# Fitting a Nanobody to the Helical Surface of FliS

The surface covered by this nanobody lies across two helices of the flagellar protein FliS from Planctomycetota. One helix presents acidic side chains interspersed with isoleucines, while the other offers nonpolar residues beside a lysine.

Target sequence: MEQLKTYQRTSIKRGWTRVDMLLMLYDRAIESIEACEIAADAGDPALFCKHELAMRKTIMAIHAGLKPDEDEVAFNIARLLHFVMIRFDEKDFANCIKLLSQIRDGFAQVADQANEMERQGEIPALPESDTFESIA

Starting nanobody: EVQLVESGGGLVQPGGSLRLSCAASGFDFKYSKMSWVRQAPGKGLEWVATIYYVGGSKDYVDSVKGRFTISRDNAKKSLYLQMNSLRAEDTAVYYCAKLKSGNRNFDYRGQGTLVTVSS

Predicted starting complex, target first:
């Protein structure tokens, strides 16, 4: 079972656990995609590109912490992130946000347990694979 | 099937207030970009306000800024428009609209609710 160990603990200055950092990354990605759609509606391609870059950097950060060759949950999440990027290229921002929100909610459901494990000096496991199997 | 049912229209004096409601069904309301549009007698459709997804961002046509407030309740699958300081030029049929992702076109609109602002 691949745990959240590939996501480094947030620095002492911030006080975030690994799952809190991950939730923040998903929230940043979702916000960036909404900002892309707002910019598109406003006819502002420079602002769109700015938010697209922010979104892509955030998705890359999430993906960099996955080990899809070593963990079924990580593989499923990586596949969903790829699908999000396909929907983004098709300008289907609503489905991008929906999919990312569903993944984010899966981590949020286990956040209290994961935070308690980390307080006890353990590295929390990724959520069980069935947490994400109903997504899309 | 997508359904949008507006309510809350009526006759009101200038300076008055109304609150429009829209009951939505048949689609994933939480992840839909929603708008109010209106059509004054003998005129084309005019966009009034949009509310975005999870961020809750809102945008308004200049003529209603500061007077109208768009809002949503995802649990009730409902969209609202609070209209204050109403003017005669606000007289129109108001429609709740589900917008397409990635552009300003709407997929669906309801049958509308008439707002008449008159002395």
């Amino acid at each position: 079972m691949e745990q959240l160990k590939t996501y480094q603990r947030t620095s002492i200055k911030r006080g975030w656990t690994r799952v809190d950092m991950l939730l923040m990354l998903y929230d940043r990605a979702i916000e960036s995609i909404e900002a892309c759609e707002i910019a598109a509606d406003a006819g502002d391609p420079a602002l769109f590109c700015k938010h697209e870059l922010a979104m892509r950097k955030t998705i890359m950060a999430i993906h960099a912490g996955l080990k899809p060759d070593e963990d079924e949950v990580a593989f499923n999440i990586a596949r969903l992130l790829h699908f999000v990027m396909i929907r983004f290229d098709e300008k289907d921002f609503a489905n991008c946000i929906k999919l990312l929100s569903q993944i984010r909610d899966g981590f949020a459901q286990v956040a209290d347990q994961a935070n308690e494990m980390e307080r006890q000096g353990e590295i929390p496991a990724l959520p069980e694979s069935d947490t994400f199997e109903s997504i899309a | 099937e997508v359904q949008l049912v507006e309510s809350g229209g009526g006759l009101v004096q200038p300076g008055g207030s109304l609150r429009l409601s829209c009951a939505a069904s048949g689609f994933d309301f939480k992840y839909s970009k929603m708008s109010w549009v209106r059509q004054a007698p003998g005129k084309g459709l005019e966009w009034v306000a949009t509310i975005y997804y999870v961020g809750g961002s809102k945008d308004y046509v200049d003529s209603v800024k500061g007077r109208f407030t768009i809002s949503r309740d995802n649990a009730k699958k409902s969209l609202y428009l609070q209209m204050n300081s109403l003017r005669a030029e606000d007289t129109a049929v108001y429609y709740c609209a589900k917008l397409k992702s990635g552009n300003r076109n709407f997929d669906y609109r309801g049958q509308g609710t008439l707002v008449t602002v008159s002395s």

All structures and binding effects described here are computed predictions, not measurements. Residues are numbered sequentially along each chain, without an antibody numbering scheme. Each design is built on and compared with the reference, the best design so far.

## Across the three binding loops

When Asp28Phe + Gly102Thr is introduced, the predicted complex is far weaker. In the reference, binder Asp28 in CDR1 forms a salt bridge with target Lys98, and the backbone of Gly102 in CDR3 hydrogen-bonds to target Glu37. Phenylalanine cannot pair charges, but the design has no reliable pose, and neither substitution can be blamed alone.

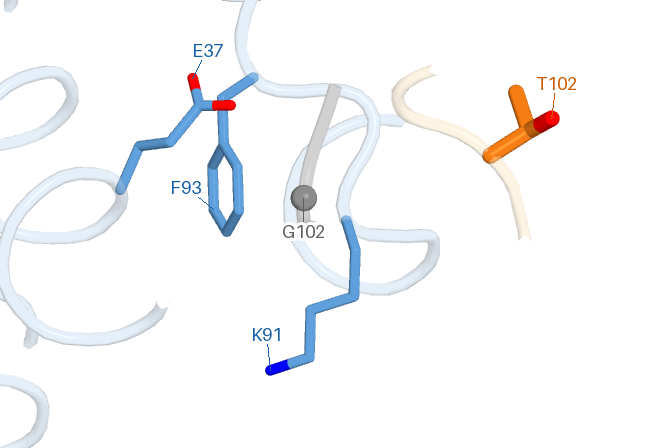
Gly102Thr is overlaid on the reference pose, with the old residue gray, the new orange, and target Glu37, Lys91 and Phe93 blue. In every panel, a dashed line is a polar contact in that particular model; the discussion ignores those that don't recur across predictions.

Tyr31Gln + Tyr52Arg makes predicted binding much weaker. Binder Tyr31 in CDR1 rests against target Ile97, Lys98 and Ser101. Binder Tyr52 in CDR2 covers target Glu34, Ile38 and Asp41, hydrogen-bonding to the last. Losing both rings may undermine packing on both helices, and no dependable pose emerges.

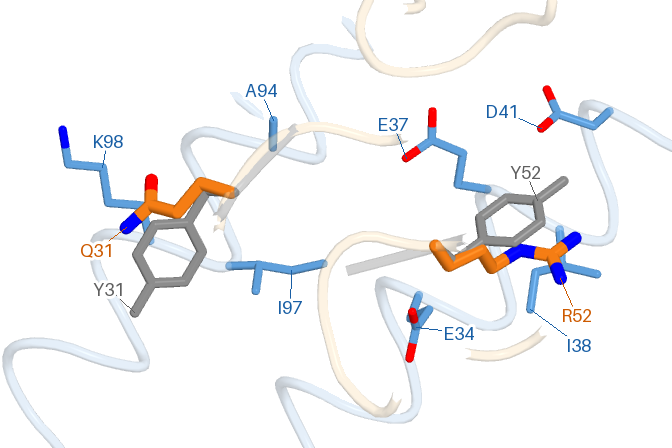
Tyr31Gln + Tyr52Arg is overlaid on the reference pose near target Glu34, Asp41, Ile97 and Lys98.

For Gly56Lys + Gly102Tyr, the prediction is weakened binding. Binder Gly56 only grazes target Glu34, and lysine finds no steady partner. Binder Tyr102 trades the backbone bond to target Glu37 for packing against Lys91 and Phe93. Elsewhere, binder Tyr52 gains contact with target Glu37, but binder Gly55 loses its backbone bond to Glu34 and binder Arg104 its packing against Asp41. The new packing apparently fails to repay these losses.

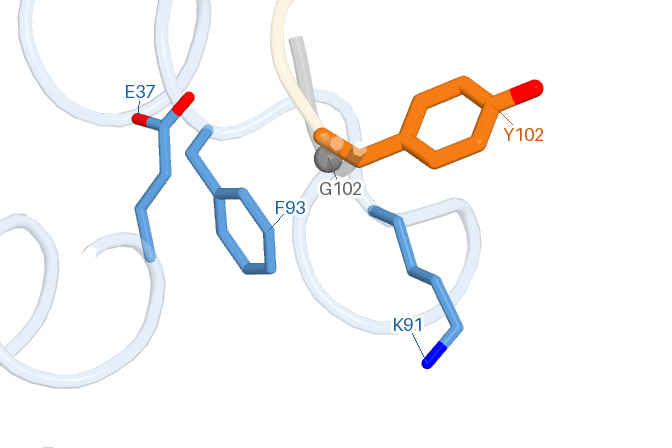
Gly102Tyr is shown with target Glu37, Lys91 and Phe93.

## Along the acidic helix

Under Tyr52Ile, modelled binding is far worse, and the nanobody cannot be placed with confidence. Isoleucine has neither a flat ring to lay over target Glu34 and Ile38 nor a hydroxyl to offer Asp41, suggesting that hydrophobicity alone is insufficient here.

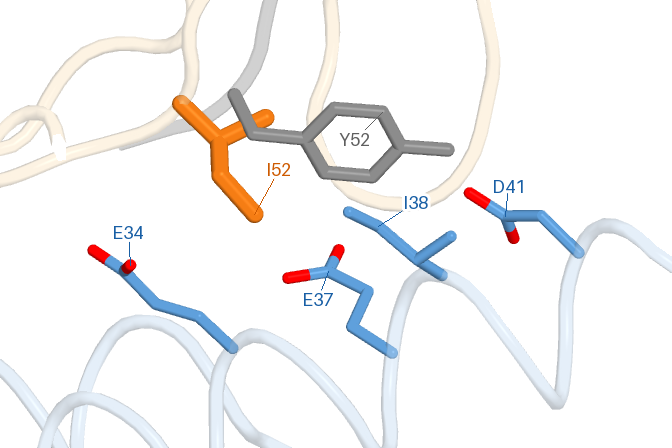
Tyr52Ile is shown with target Glu34, Glu37, Ile38 and Asp41.

Against FliS, the Lys33Trp design is predicted to perform far worse than the reference. Binder Lys33 in CDR1 forms salt bridges with target Glu37 and Asp41. Tryptophan brings uncharged bulk to these carboxylates, which may explain why no reliable pose is found.

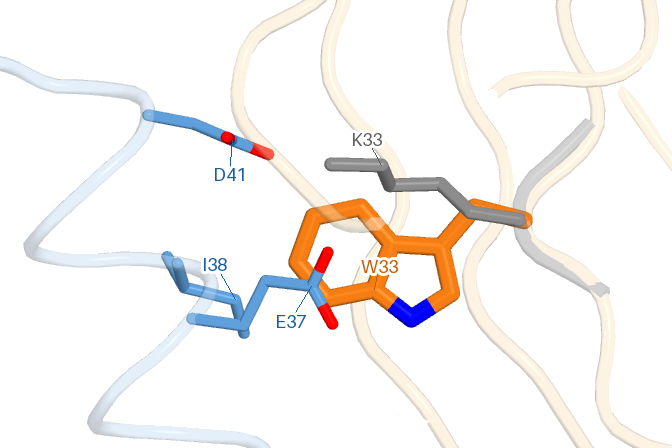
Lys33Trp is overlaid on the reference pose beside target Glu37, Ile38 and Asp41.

The computed effect of Gly55His + Gly102Ala on binding is favorable. In CDR2, His55 exchanges glycine's backbone bond to target Glu34 for packing and a hydrogen bond with target Glu31, while binder Val54 gains contact with Glu34. Binder Ala102 loses the bond to target Glu37 without finding a steady partner, and binder Ser101 loses its bond to the target Ala94 backbone. The reach to Glu31 plausibly helps, although the substitutions are not tested separately. This design becomes the reference.

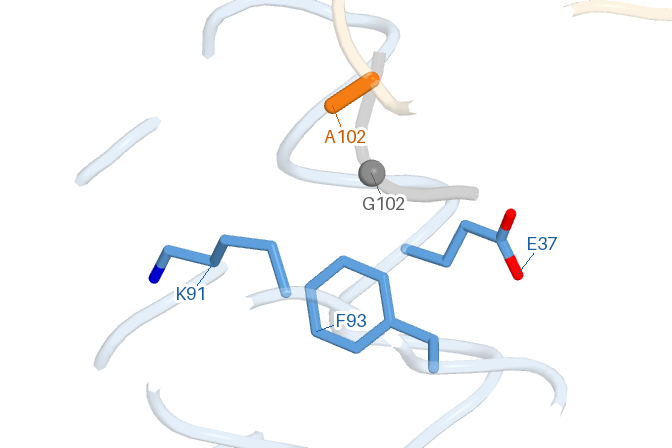
Gly102Ala is shown with target Glu37, Lys91 and Phe93.

## CDR2 and the seam between the helices

When Tyr31Asp + Tyr53Trp is introduced, the modelled complex is much weaker, with no trustworthy pose. In the reference, binder Tyr53 spans the helices, hydrogen-bonding to target Glu34 and Glu37 and lying against Ala94 and Ile97. Tryptophan may fit this seam poorly, or aspartate may be a poor replacement for the binder Tyr31 ring beside target Ile97.

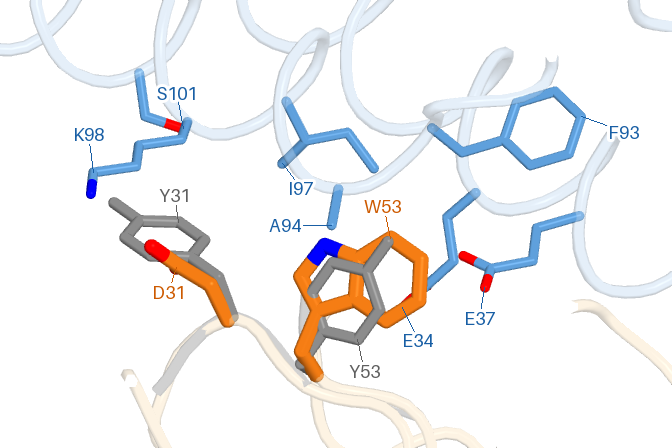
Tyr31Asp + Tyr53Trp is overlaid on the reference pose near target Glu37, Ala94, Ile97 and Lys98.

Val54Leu + Ser57Lys makes predicted binding weaker. Binder Leu54 keeps valine's packing against target Ile30, Glu34 and Ile97 and its backbone bond to Glu34. Binder Lys57 leans on target Ile38, which serine only brushes. These contacts do not explain the decline.

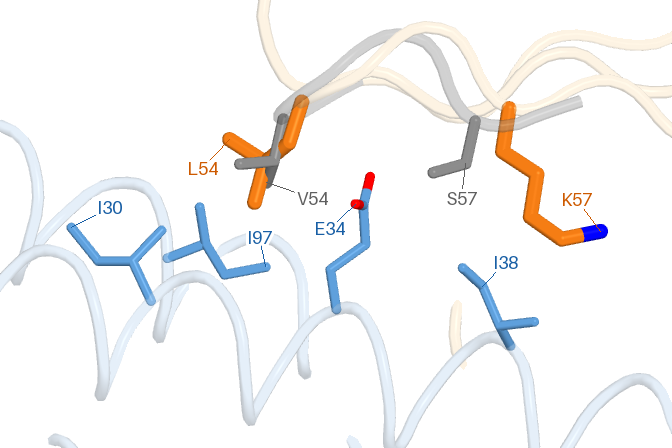
Val54Leu + Ser57Lys is shown with target Ile30, Glu34, Ile38 and Ile97.

For His55Arg, the prediction is improved binding. Arginine gives up histidine's hydrogen bond to target Glu31 but still lies against it, and adds a salt bridge and a backbone hydrogen bond with target Glu34. A long, positively charged side chain appears to suit these neighboring acids. This design becomes the reference, carrying Ala102 with it.

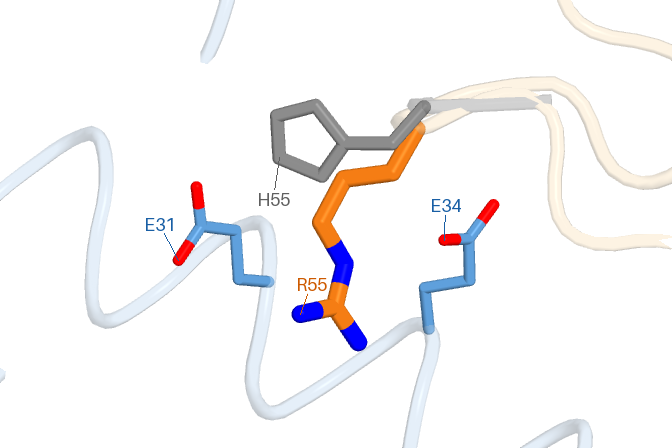
His55Arg is shown with target Glu31 and Glu34.

## CDR1 and its neighbors

Under Tyr31Ile, predicted binding is worse. Isoleucine still touches target Lys98 but lacks tyrosine's contacts with target Ile97 and Ser101. Binder Asp28 also loses its salt bridge, and binder Tyr53 loses a hydrogen bond that the reference makes to the target Ala94 backbone. The ring may therefore help position its neighbors.

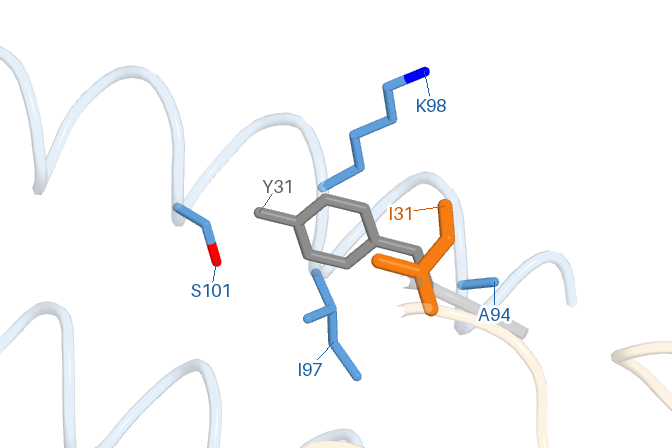
Tyr31Ile is shown with target Ala94, Ile97, Lys98 and Ser101.

Against FliS, the Lys33Ser design is expected to bind less well than the reference. The salt bridges to target Glu37 and Asp41 disappear, and the nanobody adopts a different pose in which serine hydrogen-bonds to target Glu34. Since small and large neutral replacements both fare poorly, lysine's charge probably matters.

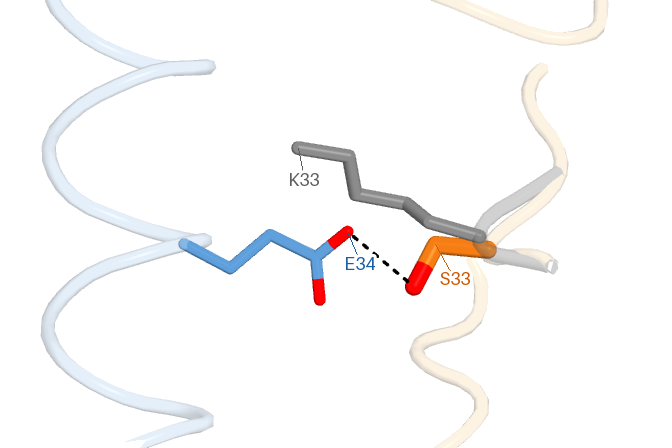
Lys33Ser is shown beside target Glu34, with the reference nanobody overlaid on the new pose.

The computed effect of Tyr52Lys + Ala102Glu is strongly unfavorable. Binder Tyr52 again surrenders its ring and its bond to target Asp41, while glutamate replaces an alanine that now rests against target Lys91. Both new charges look complementary to their surroundings, yet no convincing pose results. Lost aromatic packing is a possible cause, consistent with Tyr52Ile.

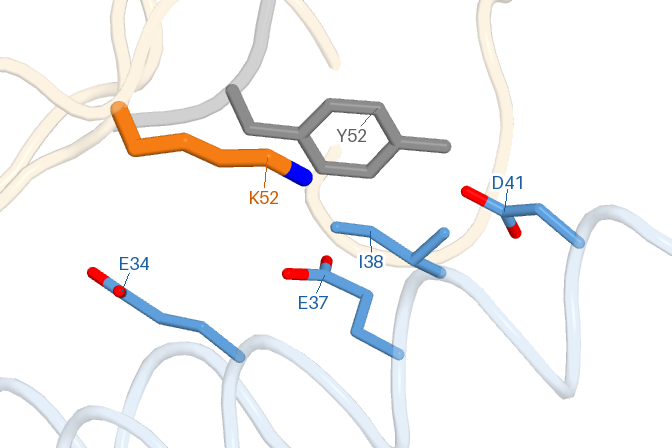
Tyr52Lys is shown with target Glu34, Glu37, Ile38 and Asp41.

When Asp28Tyr is introduced, the predicted complex is far weaker. Tyrosine lies against target Lys98 but cannot reproduce aspartate's salt bridge, and binder Tyr53 loses its bond to target Ala94. Packing seems a poor substitute for charge pairing here.

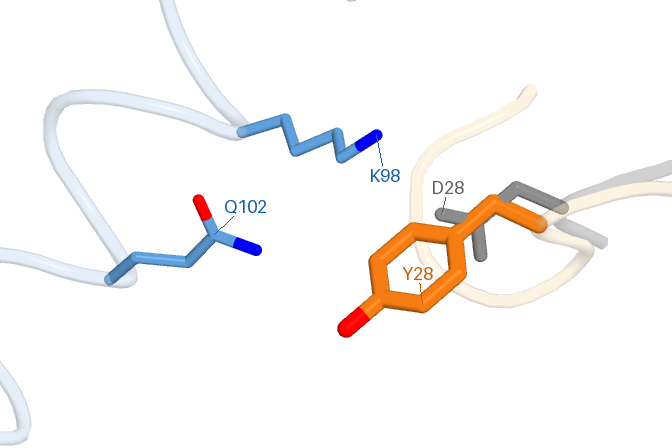
Asp28Tyr is shown with target Lys98 and Gln102.

## The tips of CDR2 and CDR3

Val54Lys + Ser101Gly makes modelled binding much weaker. Of valine's contacts, binder Lys54 retains only target Ile30. Binder position 101 is marginally engaged both before and after. Binder Tyr53 loses its bonds to target Glu34 and Ala94, although binder Tyr52 gains packing against Asp41. Charge in a partly nonpolar site may be responsible, but glycine's flexibility could contribute.

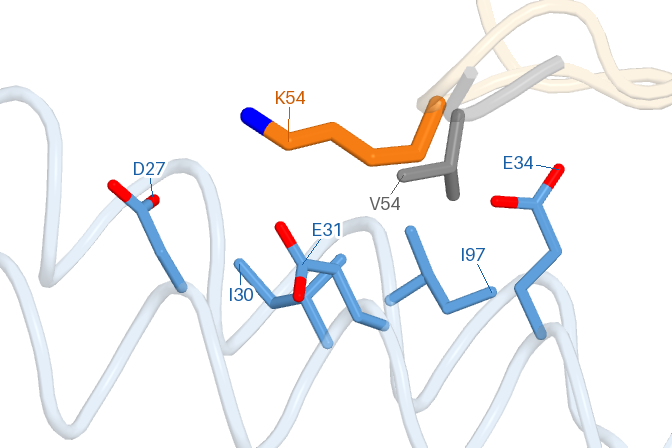
Val54Lys is shown with target Ile30, Glu31, Glu34 and Ile97.

For Tyr31Leu + Arg104Tyr, the prediction is weakened binding. Like isoleucine, binder Leu31 keeps only target Lys98, and the binder again loses the Asp28 salt bridge and the bond from Tyr53 to target Ala94. Binder Arg104 merely skims target Asp41, and tyrosine makes no lasting contact. The repeated pattern suggests that the missing ring at position 31 contributes.

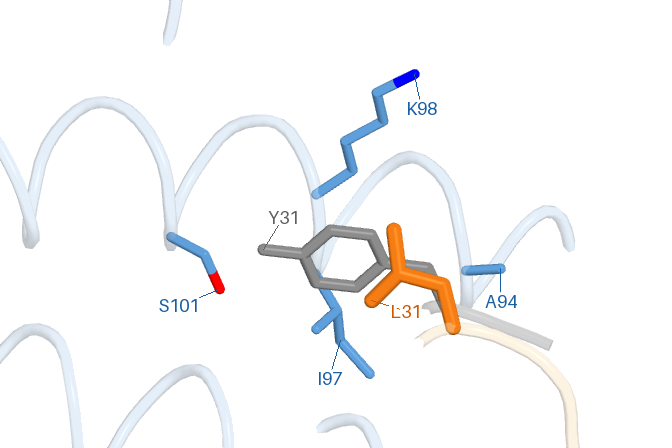
Tyr31Leu is shown with target Ala94, Ile97, Lys98 and Ser101.

Under Arg55Asn, predicted binding is far worse. Asparagine preserves the backbone bond to target Glu34 but loses the salt bridge and the packing against target Glu31. Binder Tyr53 also releases its bond to target Ala94. Arginine's advantage thus seems to lie in its reach and charge.

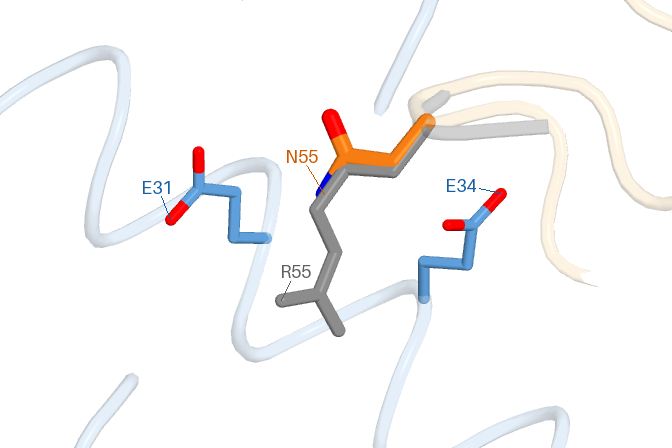
Arg55Asn is shown with target Glu31 and Glu34.

Against FliS, the Ser101Leu design is predicted to perform about on par with the reference. Binder Ser101 makes only glancing contacts, whereas leucine settles against Asp92 in a target loop. Nonpolar contact with an acidic residue apparently adds little, and the substitution is not kept.

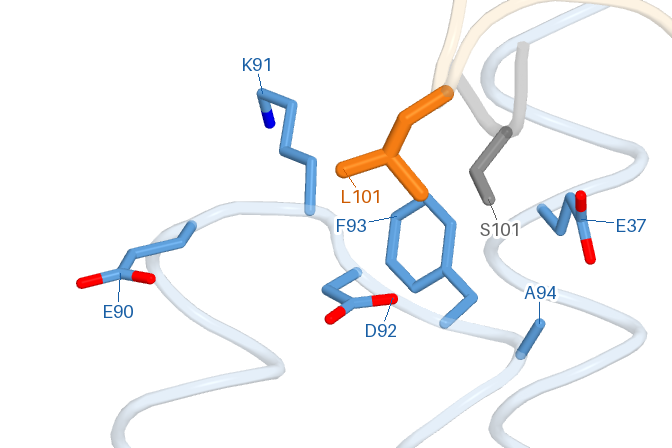
Ser101Leu is shown with target Glu37, Lys91, Asp92, Phe93 and Ala94.

## The interface as a whole

The best design carries Gly55Arg + Gly102Ala relative to the starting nanobody. It is predicted to bind better than the start, and its interface is modelled with confidence.

Final nanobody: EVQLVESGGGLVQPGGSLRLSCAASGFDFKYSKMSWVRQAPGKGLEWVATIYYVRGSKDYVDSVKGRFTISRDNAKKSLYLQMNSLRAEDTAVYYCAKLKSANRNFDYRGQGTLVTVSS

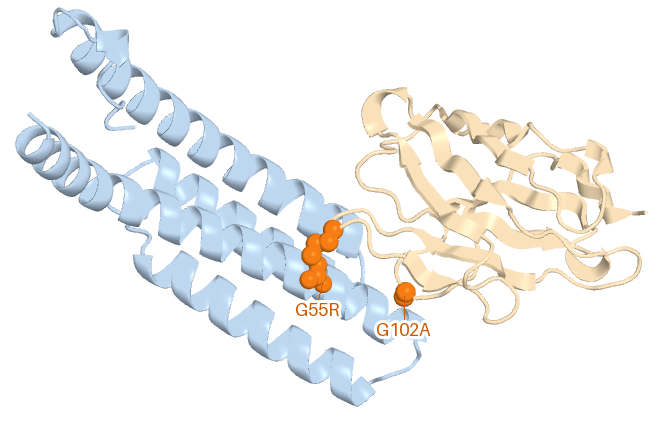
The final complex shows FliS in pale blue and the nanobody in pale orange, with binder Arg55 and Ala102 as orange spheres.

The predictions favor a binder that pairs charges at specific sites: Lys33 with target Glu37 and Asp41, Arg55 with target Glu34, and Asp28 with target Lys98. They also favor tyrosine at binder positions 31 and 52, one ring on each helix. Between the helices, binder Tyr53 and the compact Val54 appear worth keeping, as does a small residue at binder position 102 near the target loop, though this evidence comes only from paired substitutions. Binder position 101 tolerates leucine without a predicted gain.

The predictions disfavor neutral replacements for the salt-bridging residues and aliphatic replacements for Tyr31 or Tyr52. Nor do they reward positive charge indiscriminately, since designs that add it at binder positions 52, 54, 56 or 57, each alongside another substitution, all fare worse. On this surface, charge seems to help where it reaches a partner and leaves the surrounding packing intact.